# Side-chain swaps in a minibinder against a Wzt C-terminal domain protein

The target was a Wzt C-terminal domain-containing protein from a Rubrobacteraceae bacterium, and the sequence used may represent a single domain of it. The modelled site lay across several beta strands and their neighbouring loops, presenting a mixture of aliphatic, aromatic, hydroxyl-bearing and charged side chains.

Target sequence: MAGNEGMRSFYAGDTIRIALEFESEAEVGRGIAIFYHENDPYWSLTFIGDAEPIAGEARYRMQLSAYITDNLPAGEYQFSYMRGERYGSQHDGLELAFDRVPDIRVVVTGEGSGVATKPTVAPRVLGWDWE

The starting design, an 85-residue minibinder: HLVRGVDILDMFIQLVGRYAHVWVTFLDEDGDRHSVKLVFEIEDDGERPTVRLRGVEVLEANSDLVLESVEKIREYVEEEAEEEL

Co-folded model of the target and the binder:
Amino acid sequence: MAGNEGMRSFYAGDTIRIALEFESEAEVGRGIAIFYHENDPYWSLTFIGDAEPIAGEARYRMQLSAYITDNLPAGEYQFSYMRGERYGSQHDGLELAFDRVPDIRVVVTGEGSGVATKPTVAPRVLGWDWE
Amino acid sequence: HLVRGVDILDMFIQLVGRYAHVWVTFLDEDGDRHSVKLVFEIEDDGERPTVRLRGVEVLEANSDLVLESVEKIREYVEEEAEEEL
């Protein structure tokens, strides 16, 4: 999918799918992408999916998906971290953290049963002085 | 890495605020692959921080052994998370 608005809204019960193309000198068979809730990092969306090489080059296509459970609180989940594994379920110790992630955001709408705690008023310093 | 018949294939930890998020991919004792996420709250009692499990999310399950397997590896995962503190 060429170009995206970077932000899209979803509801509980939806499955979110994101297709990514990337380059990697190391083989990548599987990926995990993590989005954290904007106000409460207790809550996250985790995307997982398999990667397939494109044309046998150091380029890959990966289809990531995440299911929105009904306990997930409403709000904006921001793409924060992504990593790859070599070739599927292999566990040869190679971790491939991506050096940057696209600015993709997922807005969960509706009334999930979970609570995202947002401070209403931060403490404020009213004055200070050297003594 | 084999823990009580469960073969942990990948595990990584992110510390965010007062939480430790741990993603684990493993094979159950029947060889089926599962992926879960555990969220721990970091407790700092002034001597050595520890963790307390606050949530488990099943990300991918390929049999009904997923939660039983999580219970088998829970202590190991807690110890690994505490080492990252």

Nothing here was measured: the structures were computed, and every effect on binding was a prediction drawn from a model's assessment of the interface. Each mutant carried one swap in the binder and was compared with the parent sequence, meaning the best design up to that point.

## The target's tyrosines and the adjoining strand face

The first mutant carried V16->I, on binder strand 2, where valine had rested against the target's Y36 and P41. The swap was expected to hurt, and the parent sequence was kept. Isoleucine touched the same residues, so the contacts did not explain the loss. Its extra bulk, on a side chain branched close to the backbone, may have been awkward to accommodate.

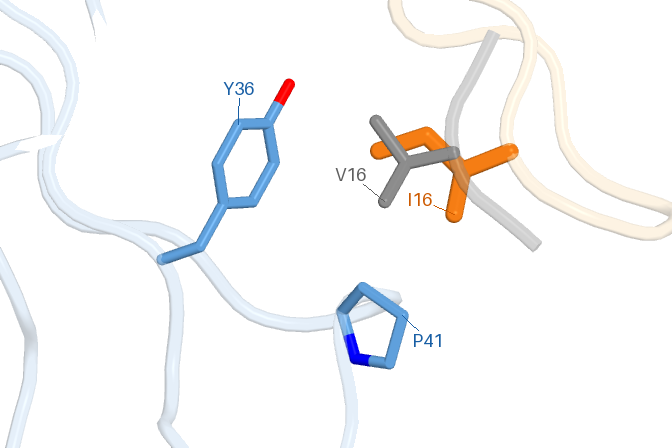
V16->I beside target Y36 and P41, with the old side chain in gray, the new one in orange and target residues in blue. Only one of the repeated predictions is pictured each time, with dashes for its possible hydrogen bonds; a bond that most other predictions lack is treated as absent in the text.

On binder strand 3, H21->N replaced a histidine that lay against target Y36 and Y42 and hydrogen-bonded to the backbone of target P41. The predicted effect was strongly negative. The binder could no longer be placed with confidence, leaving no new contacts to interpret. Asparagine can form hydrogen bonds too, but probably could not match the ring's fit against the tyrosines.

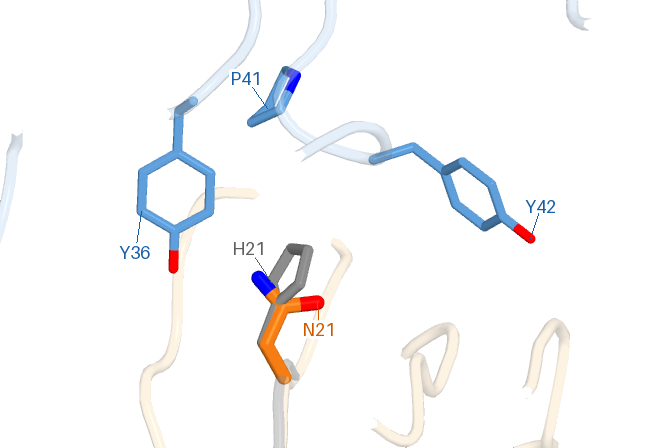
H21->N laid onto the parent's pose, with target Y36, P41 and Y42.

F12->D put an aspartate on binder strand 2, where phenylalanine had nestled among the target's I32, I34, Y81 and R83. This mutant was expected to hurt binding badly. Its position on the target was uncertain. A short, charged side chain would likely leave the isoleucines uncovered while paying a price for shedding water.

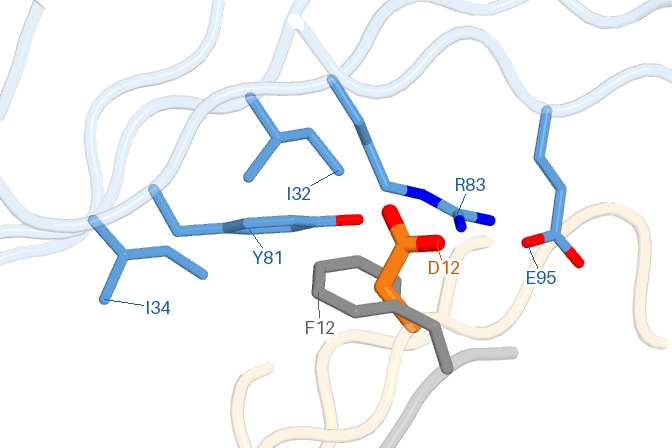
F12->D overlaid on the parent's pose, near target I32, I34, Y81 and R83.

With V16->F, an aromatic ring took the place of the binder valine that touched target Y36 and P41. The predicted effect was large and negative. No reliable arrangement of the complex emerged. A nearby tyrosine does not guarantee ring stacking, and the rigid phenylalanine may simply have lacked room.

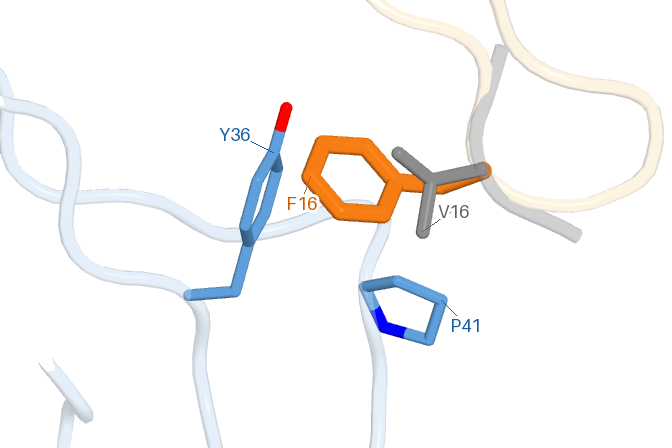
V16->F superimposed on the parent's pose, beside target Y36 and P41.

## Binder strand 5

L59->A shortened a binder leucine that had leaned on the target's T46. The swap was expected to hurt severely, and the binding geometry became uncertain. Alanine's lone methyl group presumably could not span the gap to the target strand, suggesting that this modest-looking contact mattered.

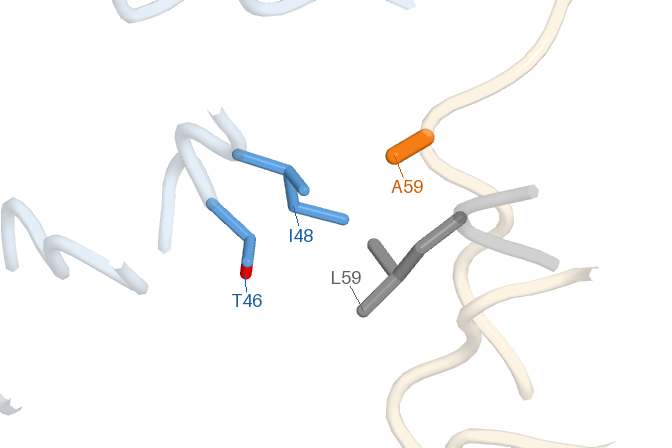
L59->A with target T46 and I48.

The next mutant, L59->I, exchanged the same leucine, the neighbour of target T46, for its isomer. The predicted effect was about neutral, and leucine stayed. Isoleucine reached both T46 and I48 on the target. Together with the alanine result, this suggested that sufficient nonpolar bulk counted for more here than the position of the branch.

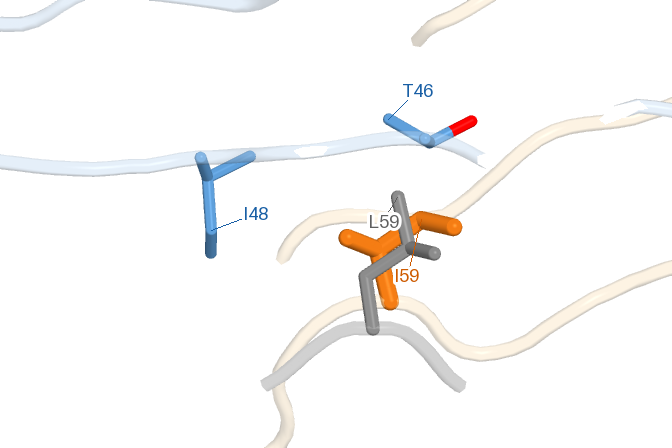
L59->I with target T46 and I48.

R54->W replaced a binder arginine that lay against target Y42 and also formed a backbone hydrogen bond with it. This was expected to hurt. Tryptophan still touched Y42 and extended to the target's P119, T120, V121 and A122, while binder T25 gained a hydrogen bond and close contact with target E85. The backbone bond to Y42 disappeared, but the contacts offered no clear explanation: a wider footprint had not produced a better prediction.

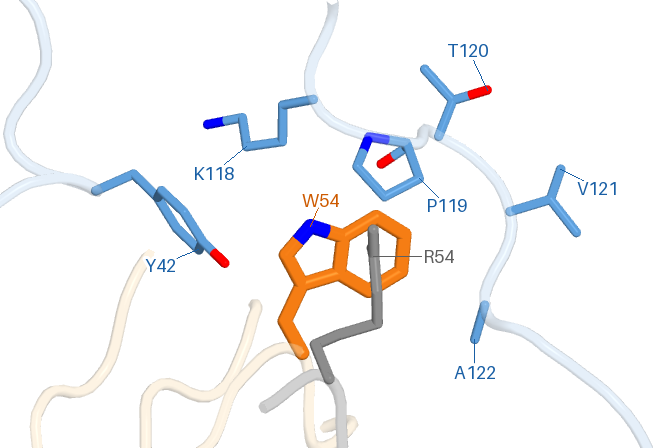
R54->W with target Y42 and the stretch from K118 to A122.

## Nonpolar and hydrogen-bonding partners on the target strands

F12->E introduced glutamate in place of the binder ring surrounded by target I32, I34, Y81 and R83. Its predicted effect was strongly negative, and the model gave no trustworthy placement. Being longer than aspartate was no remedy. The target's R83 might seem a partner for an acid, but the nonpolar surroundings probably dominated.

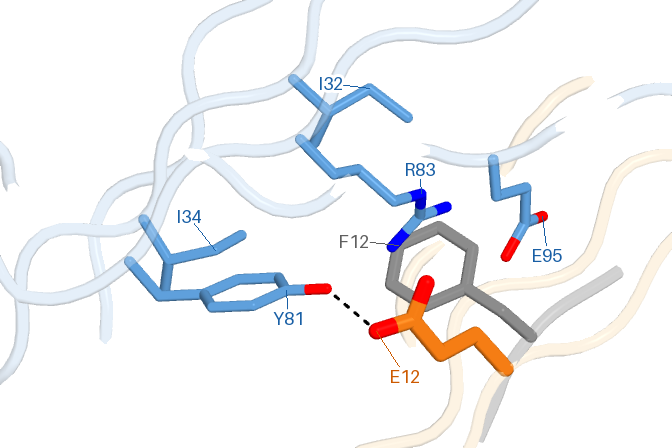
F12->E among target I32, I34, Y81, R83 and E95.

Further along binder strand 2, Q14->A removed a glutamine that hydrogen-bonded to target Y36 and rested on target Y81. The swap was expected to hurt greatly. The resulting complex was too uncertain to read, but alanine had neither the amide nor the reach of glutamine, and either loss could have mattered.

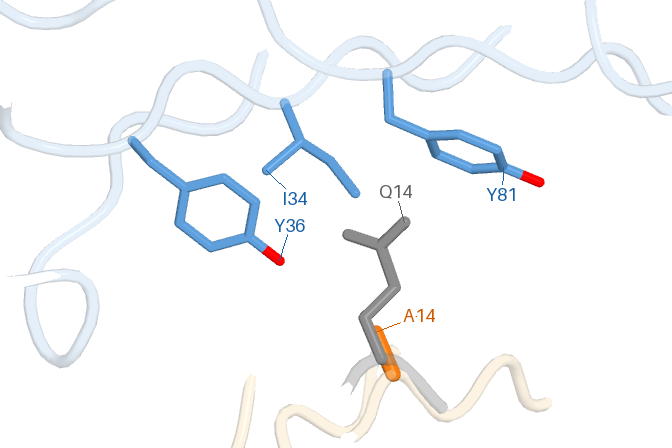
Q14->A near target I34, Y36 and Y81.

On binder strand 4, K37->F replaced a lysine that donated a hydrogen bond to the target's S44. A large negative effect was predicted, with no dependable binding mode. Phenylalanine's side chain cannot make that bond and may have been poorly suited to a hydroxyl-bearing patch. The starting design was still the parent sequence.

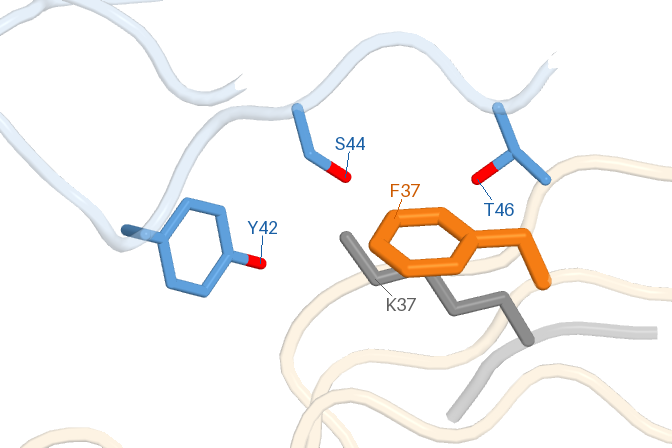
K37->F laid onto the parent's pose, with target Y42, S44 and T46.

## The target's P41 loop and nearby strands

V16->R placed arginine at the binder position where valine met target Y36 and P41. The predicted effect was positive, and this mutant became the parent sequence. Arginine kept both neighbours, but the binder shifted, so that its L59 now touched target I48 and its E60 no longer did.

The arginine formed no salt bridge. Its long, flexible chain may have settled against this surface in a way that isoleucine and phenylalanine could not, or the benefit may have come through the altered pose.

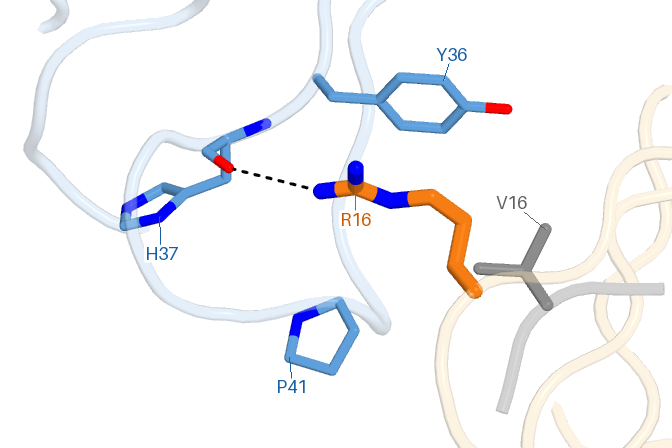
V16->R beside target Y36, H37 and P41.

In the new parent sequence, L59->A trimmed a binder leucine that now contacted both T46 and I48 of the target. Once again, it was expected to hurt badly. Alanine made no lasting contact, and the binder moved. Its F12 parted from target I32, its Q14 lost the hydrogen bond to target Y36, and its W23 lost the one to target T46. Leucine therefore seemed to brace an orientation on which other strands depended.

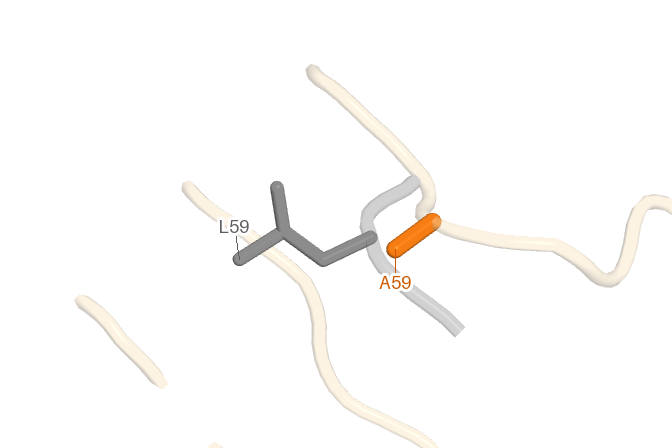
L59->A with the earlier binder laid onto the new pose and no target residue near enough to be drawn.

F12->Q set an uncharged amide where the binder's phenylalanine met target I32, I34, Y81 and R83. The predicted effect was heavily negative, and the binder's location was left in doubt. Since glutamine fared poorly as well as both acids, negative charge alone could not account for the pattern. Loss of the large hydrophobic ring was the likelier common cause.

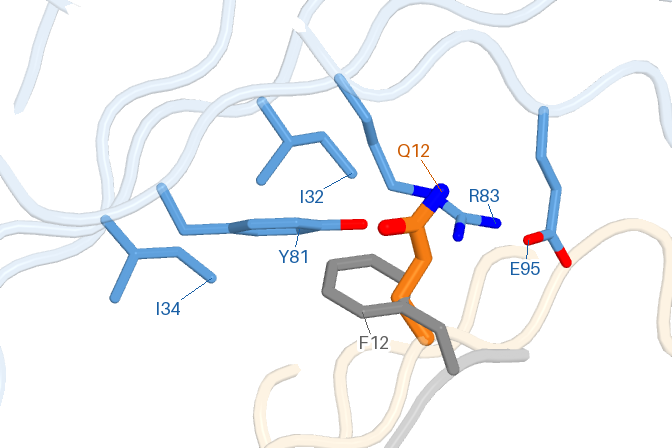
F12->Q overlaid on the parent's pose, near target I32, I34, Y81 and R83.

H21->N was then made with binder R16 present, removing the histidine that touched target Y36 and Y42 and bonded to the backbone of target P41. It was expected to hurt severely here too. No convincing complex was obtained. The same result in both backgrounds supported the idea that this position needed a ring and a hydrogen bond together.

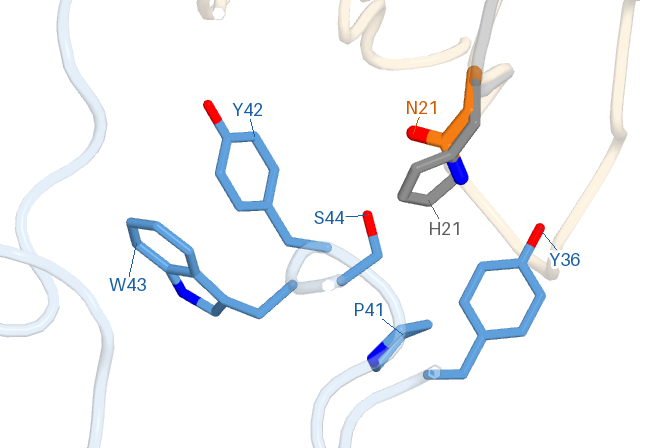
H21->N superimposed on the parent's pose, with target Y36 and P41 through S44.

Nearby on binder strand 3, Y19->R replaced a tyrosine that covered the target's P41 and Y42. The predicted effect was sharply negative, and the model could not settle on a placement. Aromatic faces often pair well with proline and tyrosine rings, and arginine probably made a poor substitute, even though it had suited binder position 16 beside the same proline.

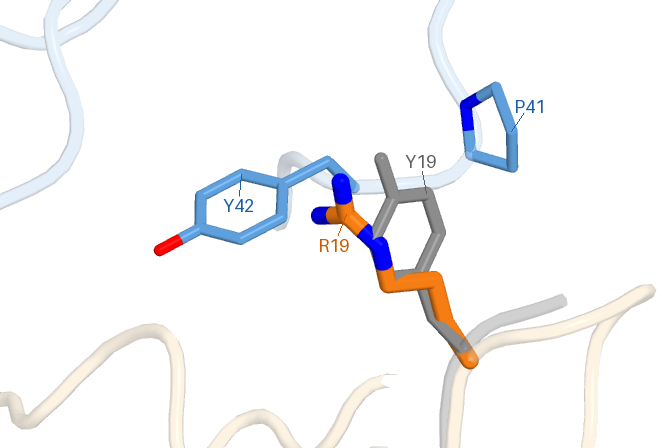
Y19->R laid onto the parent's pose, beside target P41 and Y42.

## Binder strands 4 and 5

S35->V exchanged a binder serine, hydrogen-bonded to target R30, for a small nonpolar residue. This swap was expected to help, and it joined R16 in the parent sequence. Valine gave up the hydrogen bond and sat against target I48. Binder R33 came to rest on target R30 and left target Y87. Binder T25 lost its hydrogen bond to target R30, and binder R54 its backbone bond to target Y42.

Nonpolar contact with the isoleucine may have been worth more than polar bonds for which water competes. Valine's preference for beta strands could also have contributed.

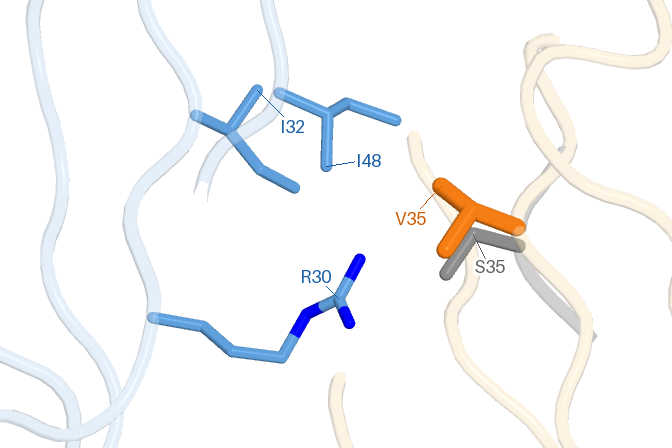
S35->V with target R30, I32 and I48.

K37->H put histidine in place of the binder lysine that bonded to target S44. Little change in binding was predicted, so lysine was retained. Histidine only grazed target S44 and T46. Binder R54 regained its backbone bond to target Y42, while binder V35 and L59 drew away from target I48 and binder L53 from target P119. These changes may have offset one another, and histidine's polarity might explain why it was tolerated where phenylalanine, in an earlier parent, was not.

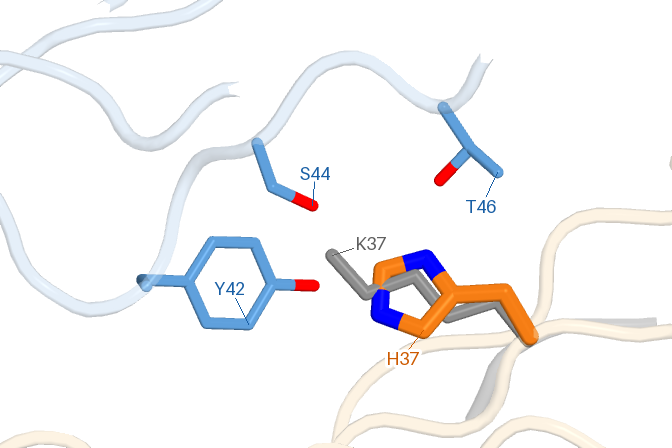
K37->H near target Y42, S44 and T46.

R54->M replaced a binder arginine that by now only brushed the target's Y42, A116 and T117. The swap was expected neither to help nor to hurt appreciably, and it was not carried forward. Methionine lay against target Y42. In this background the positive charge seemed dispensable, and a slender, flexible chain may have fitted more easily than tryptophan had.

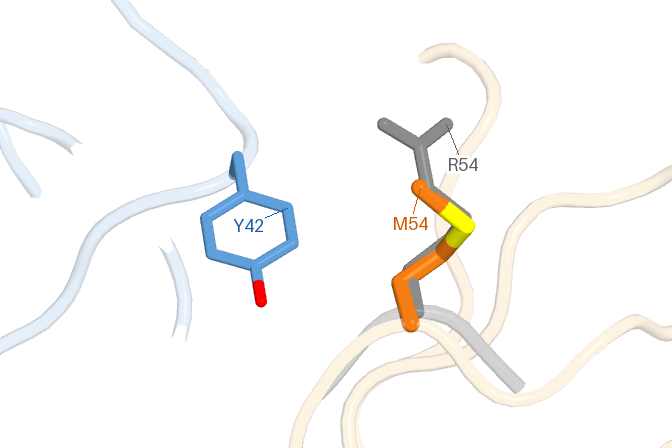
R54->M beside target Y42.

## The whole interface

The best design overall combined V16->R and S35->V. Its predicted binding was far better than that of the starting design, and its interface was modelled with confidence.

Final sequence: HLVRGVDILDMFIQLRGRYAHVWVTFLDEDGDRHVVKLVFEIEDDGERPTVRLRGVEVLEANSDLVLESVEKIREYVEEEAEEEL

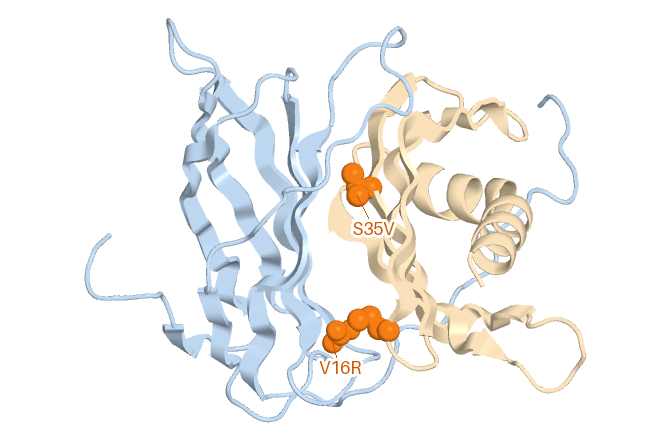
The whole final complex, with the target in pale blue, the binder in pale orange and the side chains from V16->R and S35->V as orange spheres.

The predictions favored a binder that met this target with rings at key positions: F12 over target I32, I34, Y81 and R83, Y19 against target P41 and Y42, and H21 alongside the tyrosines, bonded to the target backbone. They also favored the amide of binder Q14 facing target Y36, and leucine or isoleucine at binder position 59 against target T46 and I48. The gains came from flexible arginine at binder position 16 and compact, nonpolar valine at 35.

There was some latitude at binder position 37, for lysine or histidine, and at 54, for arginine or methionine. Salt bridges joined binder D10, R33 and E60 to target R83, E85 and R30, respectively, and binder W23 engaged target I34 and T46, but no swap tested their importance.

In the binder, the predictions argued against polar or acidic residues at 12, alanine at 14 or 59, arginine at 19 and asparagine at 21. They also discouraged adding hydrophobic bulk indiscriminately, since isoleucine or phenylalanine at 16, phenylalanine at 37 and tryptophan at 54 were all expected to hurt.